# Designing an antibody Fv against a Fervidobacterium transposase domain

The target is the transposase IS110-like N-terminal domain-containing protein from Fervidobacterium thailandense.

Target sequence: MLFVGVDISTTKFDVAVINQQFKFITSKSFPFNSDGFSEFITFLKKFNEPLTIAMEASGSFTLNLFEFLNEHNFNVFILHPSSLFRQKAFHPKIKN

Starting Fv, with VH and VL each numbered sequentially: VH: EVQLVESGGGLMRPGGSLKLSCAASGFIVGSAHMSWVRQTPEKRLEWVAYISPGEGETYYADTEKGRFTISRDNAKNTLYLQLSSLKIEDTAMYYCVRIRYFFKEFKYWGQGTSVTVSS VL: DIKMTQSPSSMYASLGERVTFTCKASQDVSDILSWFQQRPGKSPKTLIYRAEYRLDGVPSRFSGSGSGQDYSLTISSLEYEDMGVYFCLQLKSAPLTFGGGTKLELK

This is the structural model for those sequences.
Amino acid sequence: MLFVGVDISTTKFDVAVINQQFKFITSKSFPFNSDGFSEFITFLKKFNEPLTIAMEASGSFTLNLFEFLNEHNFNVFILHPSSLFRQKAFHPKIKN
Amino acid sequence: EVQLVESGGGLMRPGGSLKLSCAASGFIVGSAHMSWVRQTPEKRLEWVAYISPGEGETYYADTEKGRFTISRDNAKNTLYLQLSSLKIEDTAMYYCVRIRYFFKEFKYWGQGTSVTVSS
Amino acid sequence: DIKMTQSPSSMYASLGERVTFTCKASQDVSDILSWFQQRPGKSPKTLIYRAEYRLDGVPSRFSGSGSGQDYSLTISSLEYEDMGVYFCLQLKSAPLTFGGGTKLELK
Repeated sequence: MLFVGVDISTTKFDVAVINQQFKFITSKSFPFNSDGFSEFITFLKKFNEPLTIAMEASGSFTLNLFEFLNEHNFNVFILHPSSLFRQKAFHPKIKN
Repeated sequence: EVQLVESGGGLMRPGGSLKLSCAASGFIVGSAHMSWVRQTPEKRLEWVAYISPGEGETYYADTEKGRFTISRDNAKNTLYLQLSSLKIEDTAMYYCVRIRYFFKEFKYWGQGTSVTVSS
Repeated sequence: DIKMTQSPSSMYASLGERVTFTCKASQDVSDILSWFQQRPGKSPKTLIYRAEYRLDGVPSRFSGSGSGQDYSLTISSLEYEDMGVYFCLQLKSAPLTFGGGTKLELK
């Protein structure tokens, strides 16, 4: 299983892929638009393992990408915002 | 693009107070991991304060305990650092930084604002 | 607190030379370590995160390595624009702590 973390900005989003031992595997950036969302799906499909995708809540930007990923049957979660100093697990509460 | 612009620095006497601002664009400051870092005249970098996204949990370096307050105004998309009881050793360039949580790194730095404390 | 020690505090090098900076942590930082470049009169710029990963736009002549407590940044062939001060930072645990920096000067 791989964990996929998403950091969202207004024009792009940055993706980090991390294994179960929390080792950094790879990263990629995508434009925050329909082309970038499609490129992200293609990128995700290259992995031969189950994926868990996580994003921190960021208002409507987070919801737009979250809904797109759910429509494409990815396992995606919105994390409760957290402190760097408290290091929350990848099994967060889902907010819908 | 992400931009961070600090302001509000100046020349102060010991015991004074000053409020630094960091205007952010390209992201929502209330949804980001934000920090202040300062650089002393000797060019040493020191972490000062951190505020978490969402509820805004705050953490401070021991040397600033009780004297500085990090805060933000999400409507203005602006981060603040309130400096109080200033000391000569607080003389530094103060930088606003955004941290990428999943990358564990300081990707975005502002240009800095200068604080000089002298008698 | 995790102390970060960089040595030497300054070094001289010629254009085209291979240059290596070192950073030692007082305890394991589990590769959660960044390298920064500060050119004269500029704010710091992140080069490397998680010990070995370059940010987009950072030239390939920069590489990071190491694990545990011992980390290195290497410039494979020094260029004029590489002059400045290089810092390491651990983000493993609070308080976040920087190394003292290494100033790189042209010979």

All structures and outcomes here are model predictions, not laboratory measurements.

## Around the edges of the interface

Step 1. What do VH Y108→N and VL Y49→N do? VH Y108 hydrogen-bonds to target K12, while VL Y49 lies against target F24 and hydrogen-bonds to target S27.

Prediction: The variant is inferior to the starting design by the score, and the model cannot place it confidently. Asparagine can hydrogen-bond, but may lack the reach and flat surface of these tyrosines.

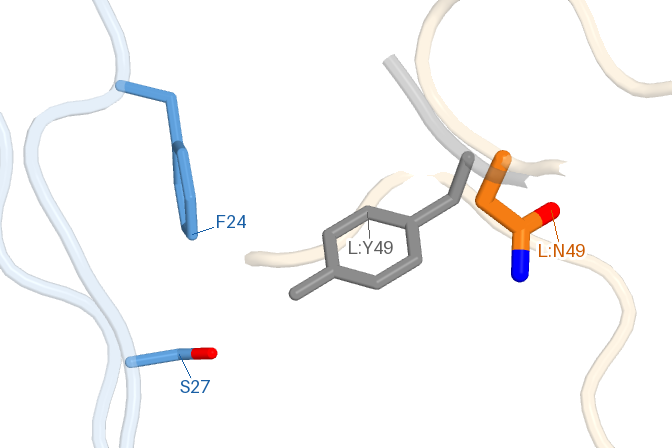
VL Y49→N beside target F24 and S27, with the old side chain gray, the new one orange and target residues blue. Only one of the repeated predictions is pictured each time, with dashes for its possible hydrogen bonds; the description keeps to bonds found in a majority of the models.

Step 2. How about VH S31→T, VH Y108→D and VL L96→K? The original residues meet target S58, K12 and F85, respectively.

Prediction: By the score this is inferior, with no reliable pose. Aspartate might complement target K12 but is much shorter than tyrosine, and lysine brings a charge beside the ring of target F85. Either could be costly.

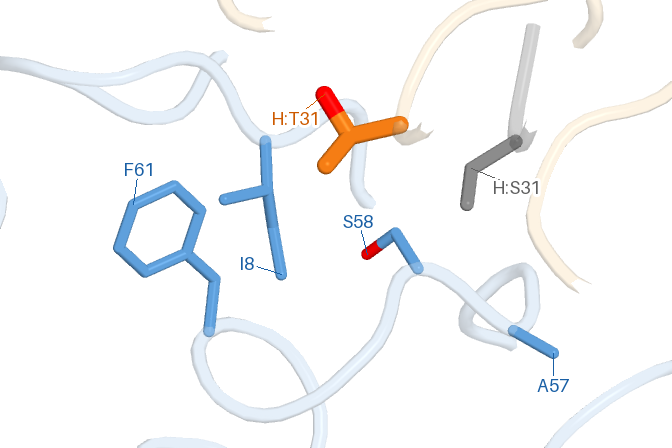
VH S31→T with target A57, S58 and F61.

Step 3. What if VH S31→T comes with VH Y50→F and VH E55→A? VH S31 touches target S58, and VH E55 grazes target H80. VH Y50 covers target S83, L84 and F85 and hydrogen-bonds to that L84's backbone.

Prediction: This combination is inferior by the score, and its placement is uncertain. Phenylalanine lacks the hydroxyl for the backbone bond, though VH S31→T, shared with step 2, is also a suspect.

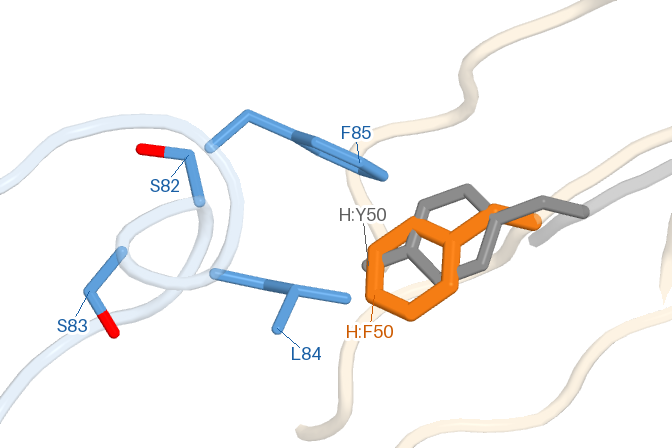
VH Y50→F next to target S83, L84 and F85.

Step 4. What follows from VH K104→G and VL R50→K? VH K104 only brushes target L84, and VL R50 rests on target F24.

Prediction: The score marks the pair inferior, and no dependable complex emerges. Lysine keeps the charge but lacks arginine's flat end for stacking on a ring, while glycine may loosen CDR-H3.

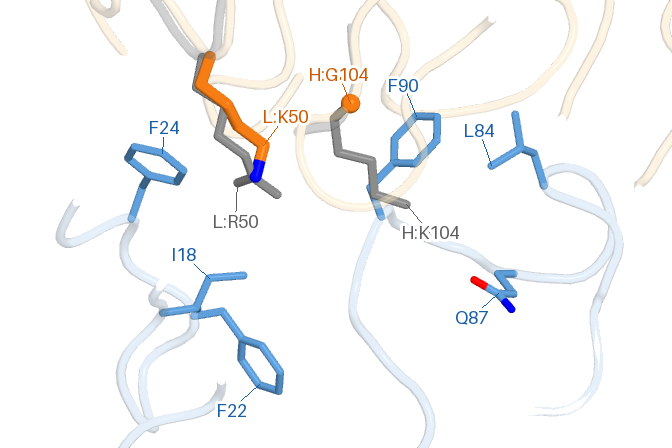
VL R50→K and VH K104→G, with target F24, L84 and F90.

Step 5. Where do VH H33→T and VL D56→W lead? VH H33 hydrogen-bonds to target E56 and nestles against it and target L84. VL D56 skims target S29.

Prediction: They lead to a design inferior by the score, with no trustworthy pose. Threonine is probably too short to stand in for histidine, and tryptophan may crowd the rim.

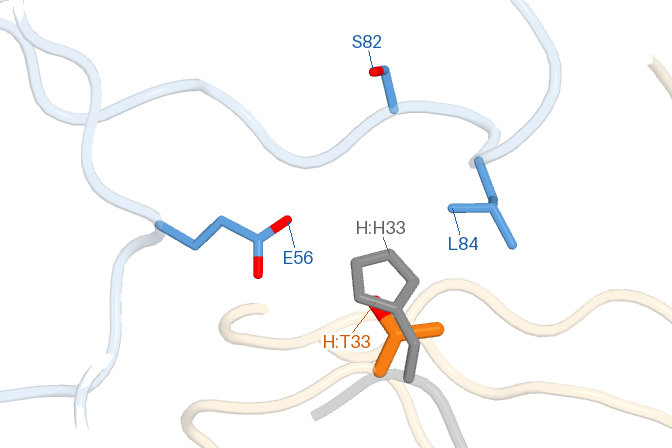
VH H33→T near target E56 and L84.

## CDR-H3 and the neighboring VL loops

Step 6. How do VH I99→E, VH F102→I and VL Y49→I fare? In CDR-H3, VH I99 touches target L84, and VH F102 sits against target G5, V6, L79 and F90. VL Y49 meets target F24 and S27.

Prediction: The trio is inferior by the score and cannot be positioned with confidence. Losing two rings and putting a charge beside a leucine could each disturb the nonpolar packing.

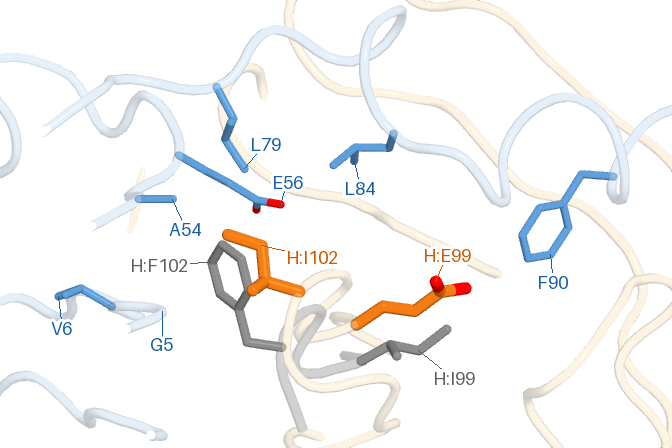
VH F102→I and VH I99→E among target G5, V6, L79, L84 and F90.

Step 7. What about VH F102→R, VL Y53→R and VL A94→M? VH F102 occupies the nonpolar patch at target G5 and V6. VL Y53 leans on target F24 and hydrogen-bonds to its backbone, and VL A94 touches target F85.

Prediction: The result is far inferior by the score, with no convincing pose. Burying a charge in that patch is a plausible cause, though the other two mutations may contribute.

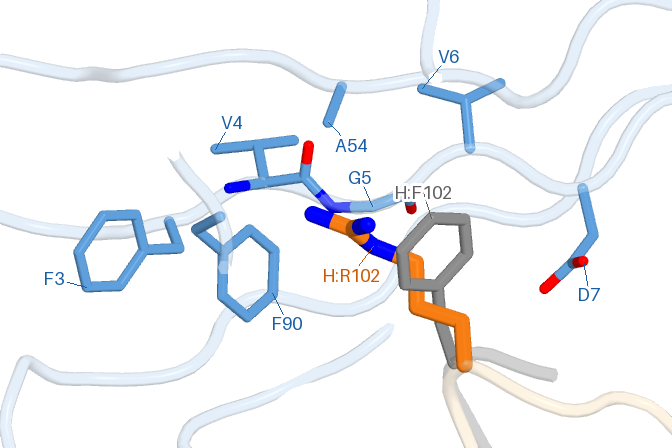
VH F102→R overlaid on the earlier design's pose, with target G5, V6, A54 and F90.

Step 8. What comes of VH Y101→R and VL K92→E? VH Y101 lies against target E56 and L84, while VL K92 has no lasting contact.

Prediction: This design is superior by the score and becomes the current lead. VH R101 keeps both contacts and adds a salt bridge to target E56, probably because arginine offers a long stem for packing and a positive tip for the acid. VL E92 stays out of contact, but its share cannot be separated. Elsewhere, VL D31 gains a salt bridge to target K23, while those from VH E57 to target R86 and VH K107 to target D14 disappear.

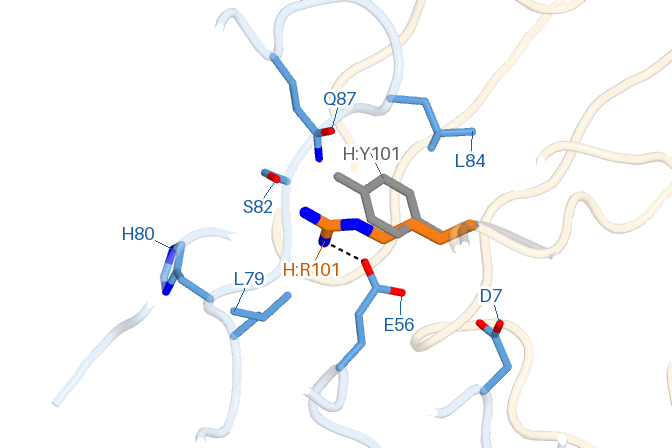
VH Y101→R with target E56 and L84.

Step 9. What happens with VL S30→D, VL Y53→F and VL L55→A? Of these positions, only VL Y53 consistently meets the target, through its ring and its backbone bond to target F24.

Prediction: Superior by the score, this variant takes over as the current lead. VL F53 keeps the ring contact without the hydrogen bond, suggesting that the hydroxyl is dispensable. The other two positions remain uninvolved, and VH R100 now presses against target D14. These contacts do not clearly explain the gain.

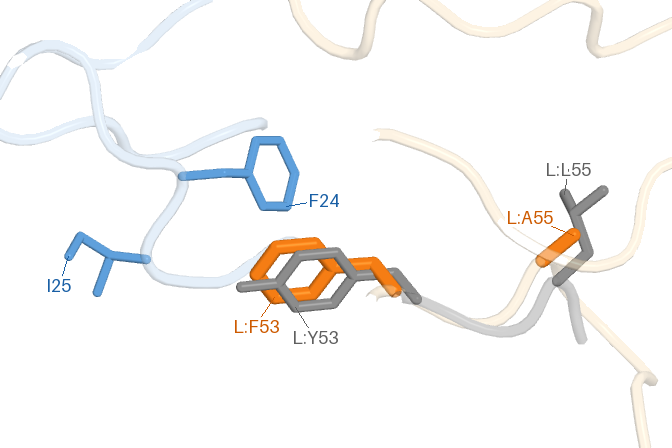
VL Y53→F and VL L55→A near target F24 and I25.

## The target loops around S58 and P81

Step 10. What is the effect of VH I28→T and VH G54→Y? VH I28 rests on target F61, and VH G54 just reaches target P81.

Prediction: The pair is inferior to the current lead by the score. VH Y54 lies against target A57 and P81 and hydrogen-bonds to the backbone of target A57 and S58. But VH T28 loses target F61, and hydrogen bonds from VH G26, R98 and Y108 to target T10, I8 and K12 vanish. The smaller, more polar threonine may let that side of the interface slip.

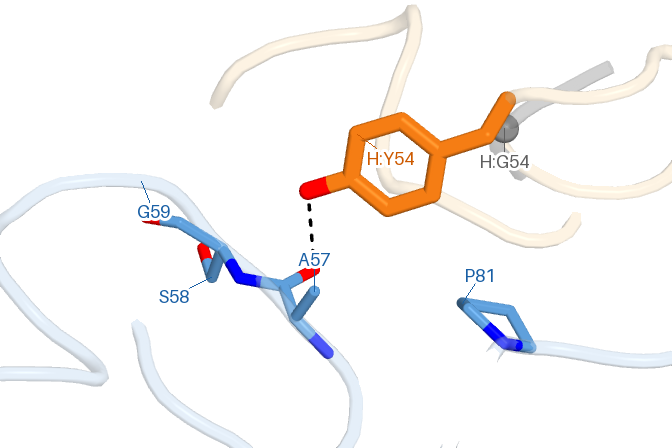
VH G54→Y beside target A57, S58 and P81.

Step 11. And if VH G54→Y is paired with VH E105→D? The glycine grazes target P81, and the glutamate has no regular partner on the target.

Prediction: The score rates this superior, making it the current lead. VH Y54 makes the same contacts as in step 10, and VH D105 makes no lasting ones. VH F102 adds target A54 and E56, and VH K107 regains its salt bridge to target D14. VH R100 eases off target D14 and away from the like charge of target K12. Tyrosine plausibly fills space that glycine leaves empty, and the contrast with step 10 casts suspicion on VH I28→T, though neither step isolates a mutation.

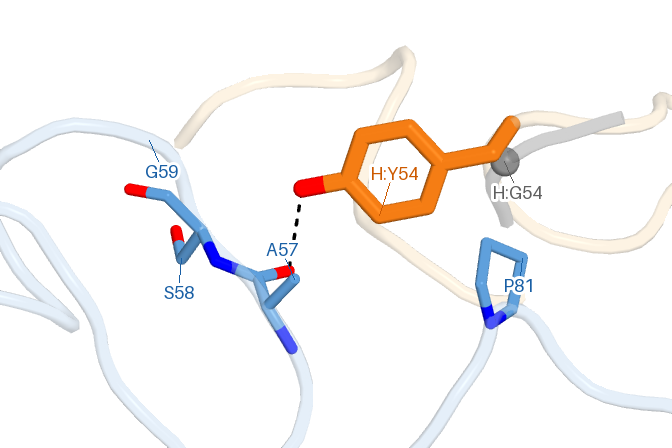
VH G54→Y with target A57, S58, G59 and P81.

Step 12. What do VH K104→R and VL L96→V change? In the current lead, VH K104 brushes target F90, and VL L96 makes no consistent contact.

Prediction: The variant is about level by the score, so the current lead stays. VH R104 skims target L84 and Q87, and VL V96 touches target F85. Both swaps preserve side-chain character at marginal contacts, which may be why little changes.

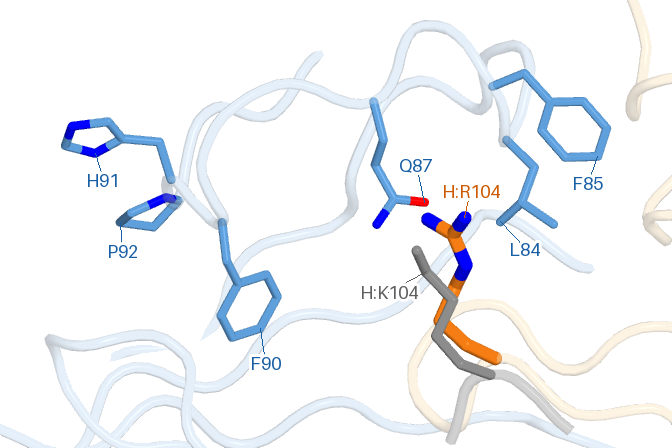
VH K104→R near target L84, Q87 and F90.

## The target strands carrying D7 and D14

Step 13. How do VH R100→S and VL S93→D compare with the current lead? VH R100 lies along target D7 and forms a salt bridge with target D14. VL S93 has no steady partner.

Prediction: They are inferior by the score. VH S100 hydrogen-bonds to target D7, and VL D93 stays out of contact. Target D14 gains a hydrogen bond from VH Y108 but loses its salt bridges to both VH R100 and VH K107. A neutral side chain seems a poor answer to two aspartates.

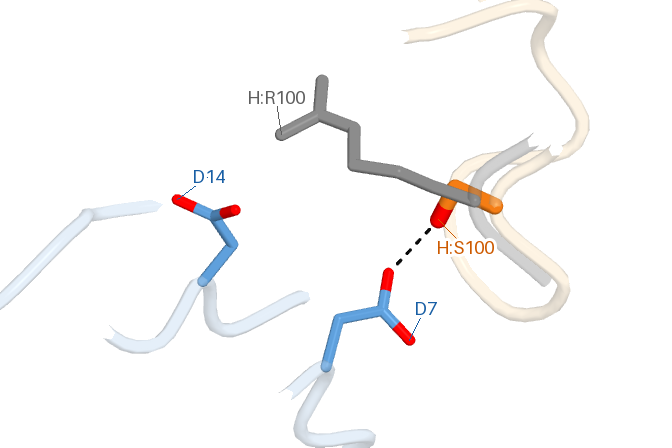
VH R100→S with target D7 and D14.

Step 14. What results from VH R98→N, VH R100→N and VL F53→T? VH R98 hydrogen-bonds to target S9 and the backbone of target I8. VH R100 engages target D7 and D14, and VL F53 covers target F24 and I25.

Prediction: By the score, this design is far inferior. VH N98 loses its contacts, VH N100 bonds to target D7 without the salt bridge to target D14, and VL T53 retains only target F24. VH I28 also leaves target F61, and VH F103 leaves target F24. Shortening three side chains and removing two positive charges likely compounds the cost.

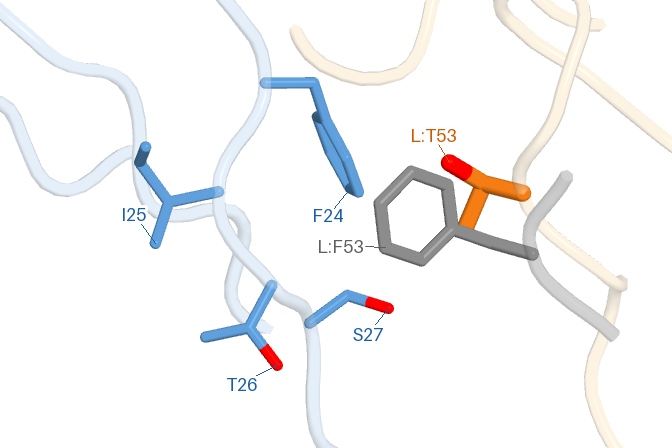
VL F53→T beside target F24 and I25.

Step 15. What about VH Y59→D and VH F103→L? VH Y59 rests on target F85 and hydrogen-bonds to the backbone of target F85 and R86. VH F103 spans target D14, V15, A16, F24 and S27.

Prediction: This pair comes out inferior by the score. VH D59 hardly reaches target F85. VH L103 gains a backbone hydrogen bond to target D7 but keeps only target D14 and A16 of the original five, and VH K107 loses its salt bridge. Both sites appear to suit a broad ring.

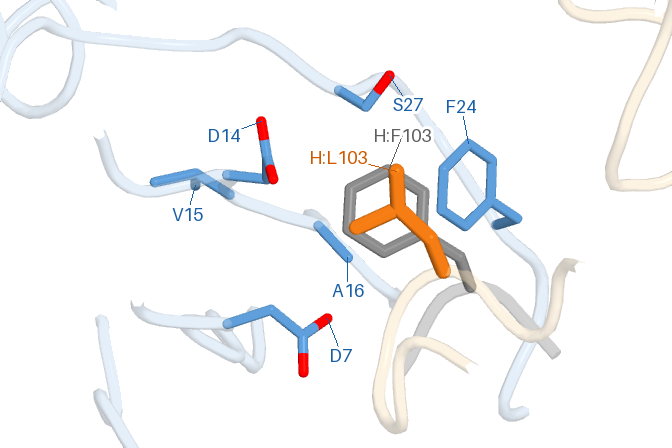
VH F103→L among target D7, D14, A16, F24 and S27.

Step 16. Where do VH R98→Q and VH F102→K take the design? VH R98 bonds to target I8 and S9, and VH F102 sits against target G5, V6, A54, E56 and L79.

Prediction: The variant is far inferior by the score, and the model finds no reliable placement. As in step 7, a charge lands on a largely nonpolar patch. As in step 14, the arginine at VH 98 is also gone, so the blame may be shared.

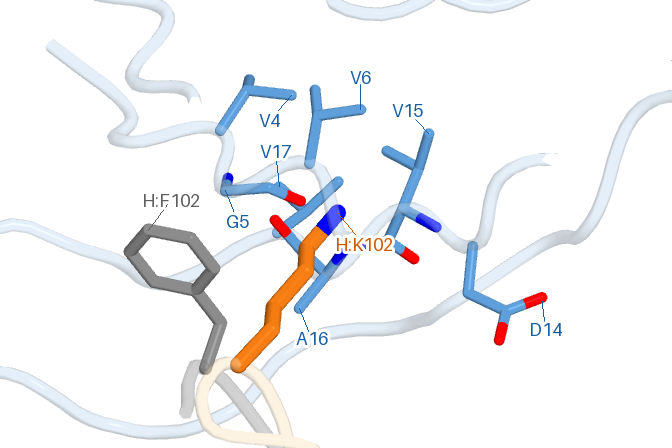
VH F102→K overlaid on the earlier design's pose, with target G5, V6, V15 and A16.

## The whole interface

The best design comes from step 11: VH: EVQLVESGGGLMRPGGSLKLSCAASGFIVGSAHMSWVRQTPEKRLEWVAYISPYEGETYYADTEKGRFTISRDNAKNTLYLQLSSLKIEDTAMYYCVRIRRFFKDFKYWGQGTSVTVSS VL: DIKMTQSPSSMYASLGERVTFTCKASQDVDDILSWFQQRPGKSPKTLIYRAEFRADGVPSRFSGSGSGQDYSLTISSLEYEDMGVYFCLQLESAPLTFGGGTKLELK

It carries VH G54→Y, Y101→R and E105→D, plus VL S30→D, Y53→F, L55→A and K92→E. It is far superior to the start by the score, and its predicted interface is moderately confident.

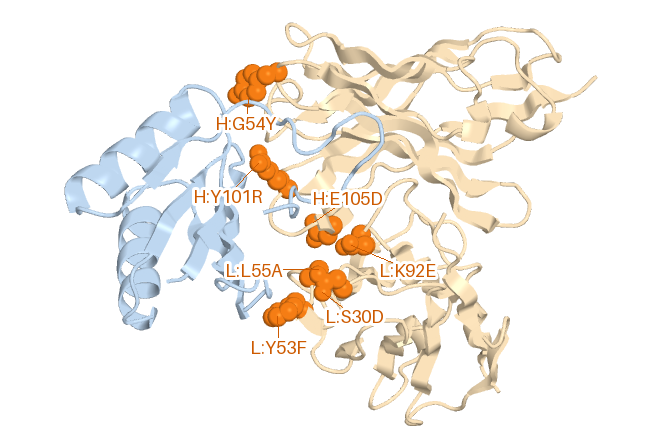
The final complex, with the target pale blue, the binder pale orange and side chains that differ from the start as orange spheres.

What does this target want? Mutations always come in groups here, so single-position lessons are inferences. The predictions favor a CDR-H3 that combines rings with arginines. VH F102 covers the patch around target G5, V6 and L79, and VH F103 covers target A16 and F24. VH R100 and R101 pair with target D14 and E56, while VH R98 reaches target I8 and S9.

Around that core, they favor tyrosines at VH 54, 59 and 108 for hydrogen bonds, aromatic rings at VH 50, VL 49 and VL 53 against target F85 and F24, and a nonpolar VH I28 against target F61. They argue against placing a charge at VH 102, swapping the CDR-H3 arginines for shorter neutral residues, or trading interface rings for smaller side chains.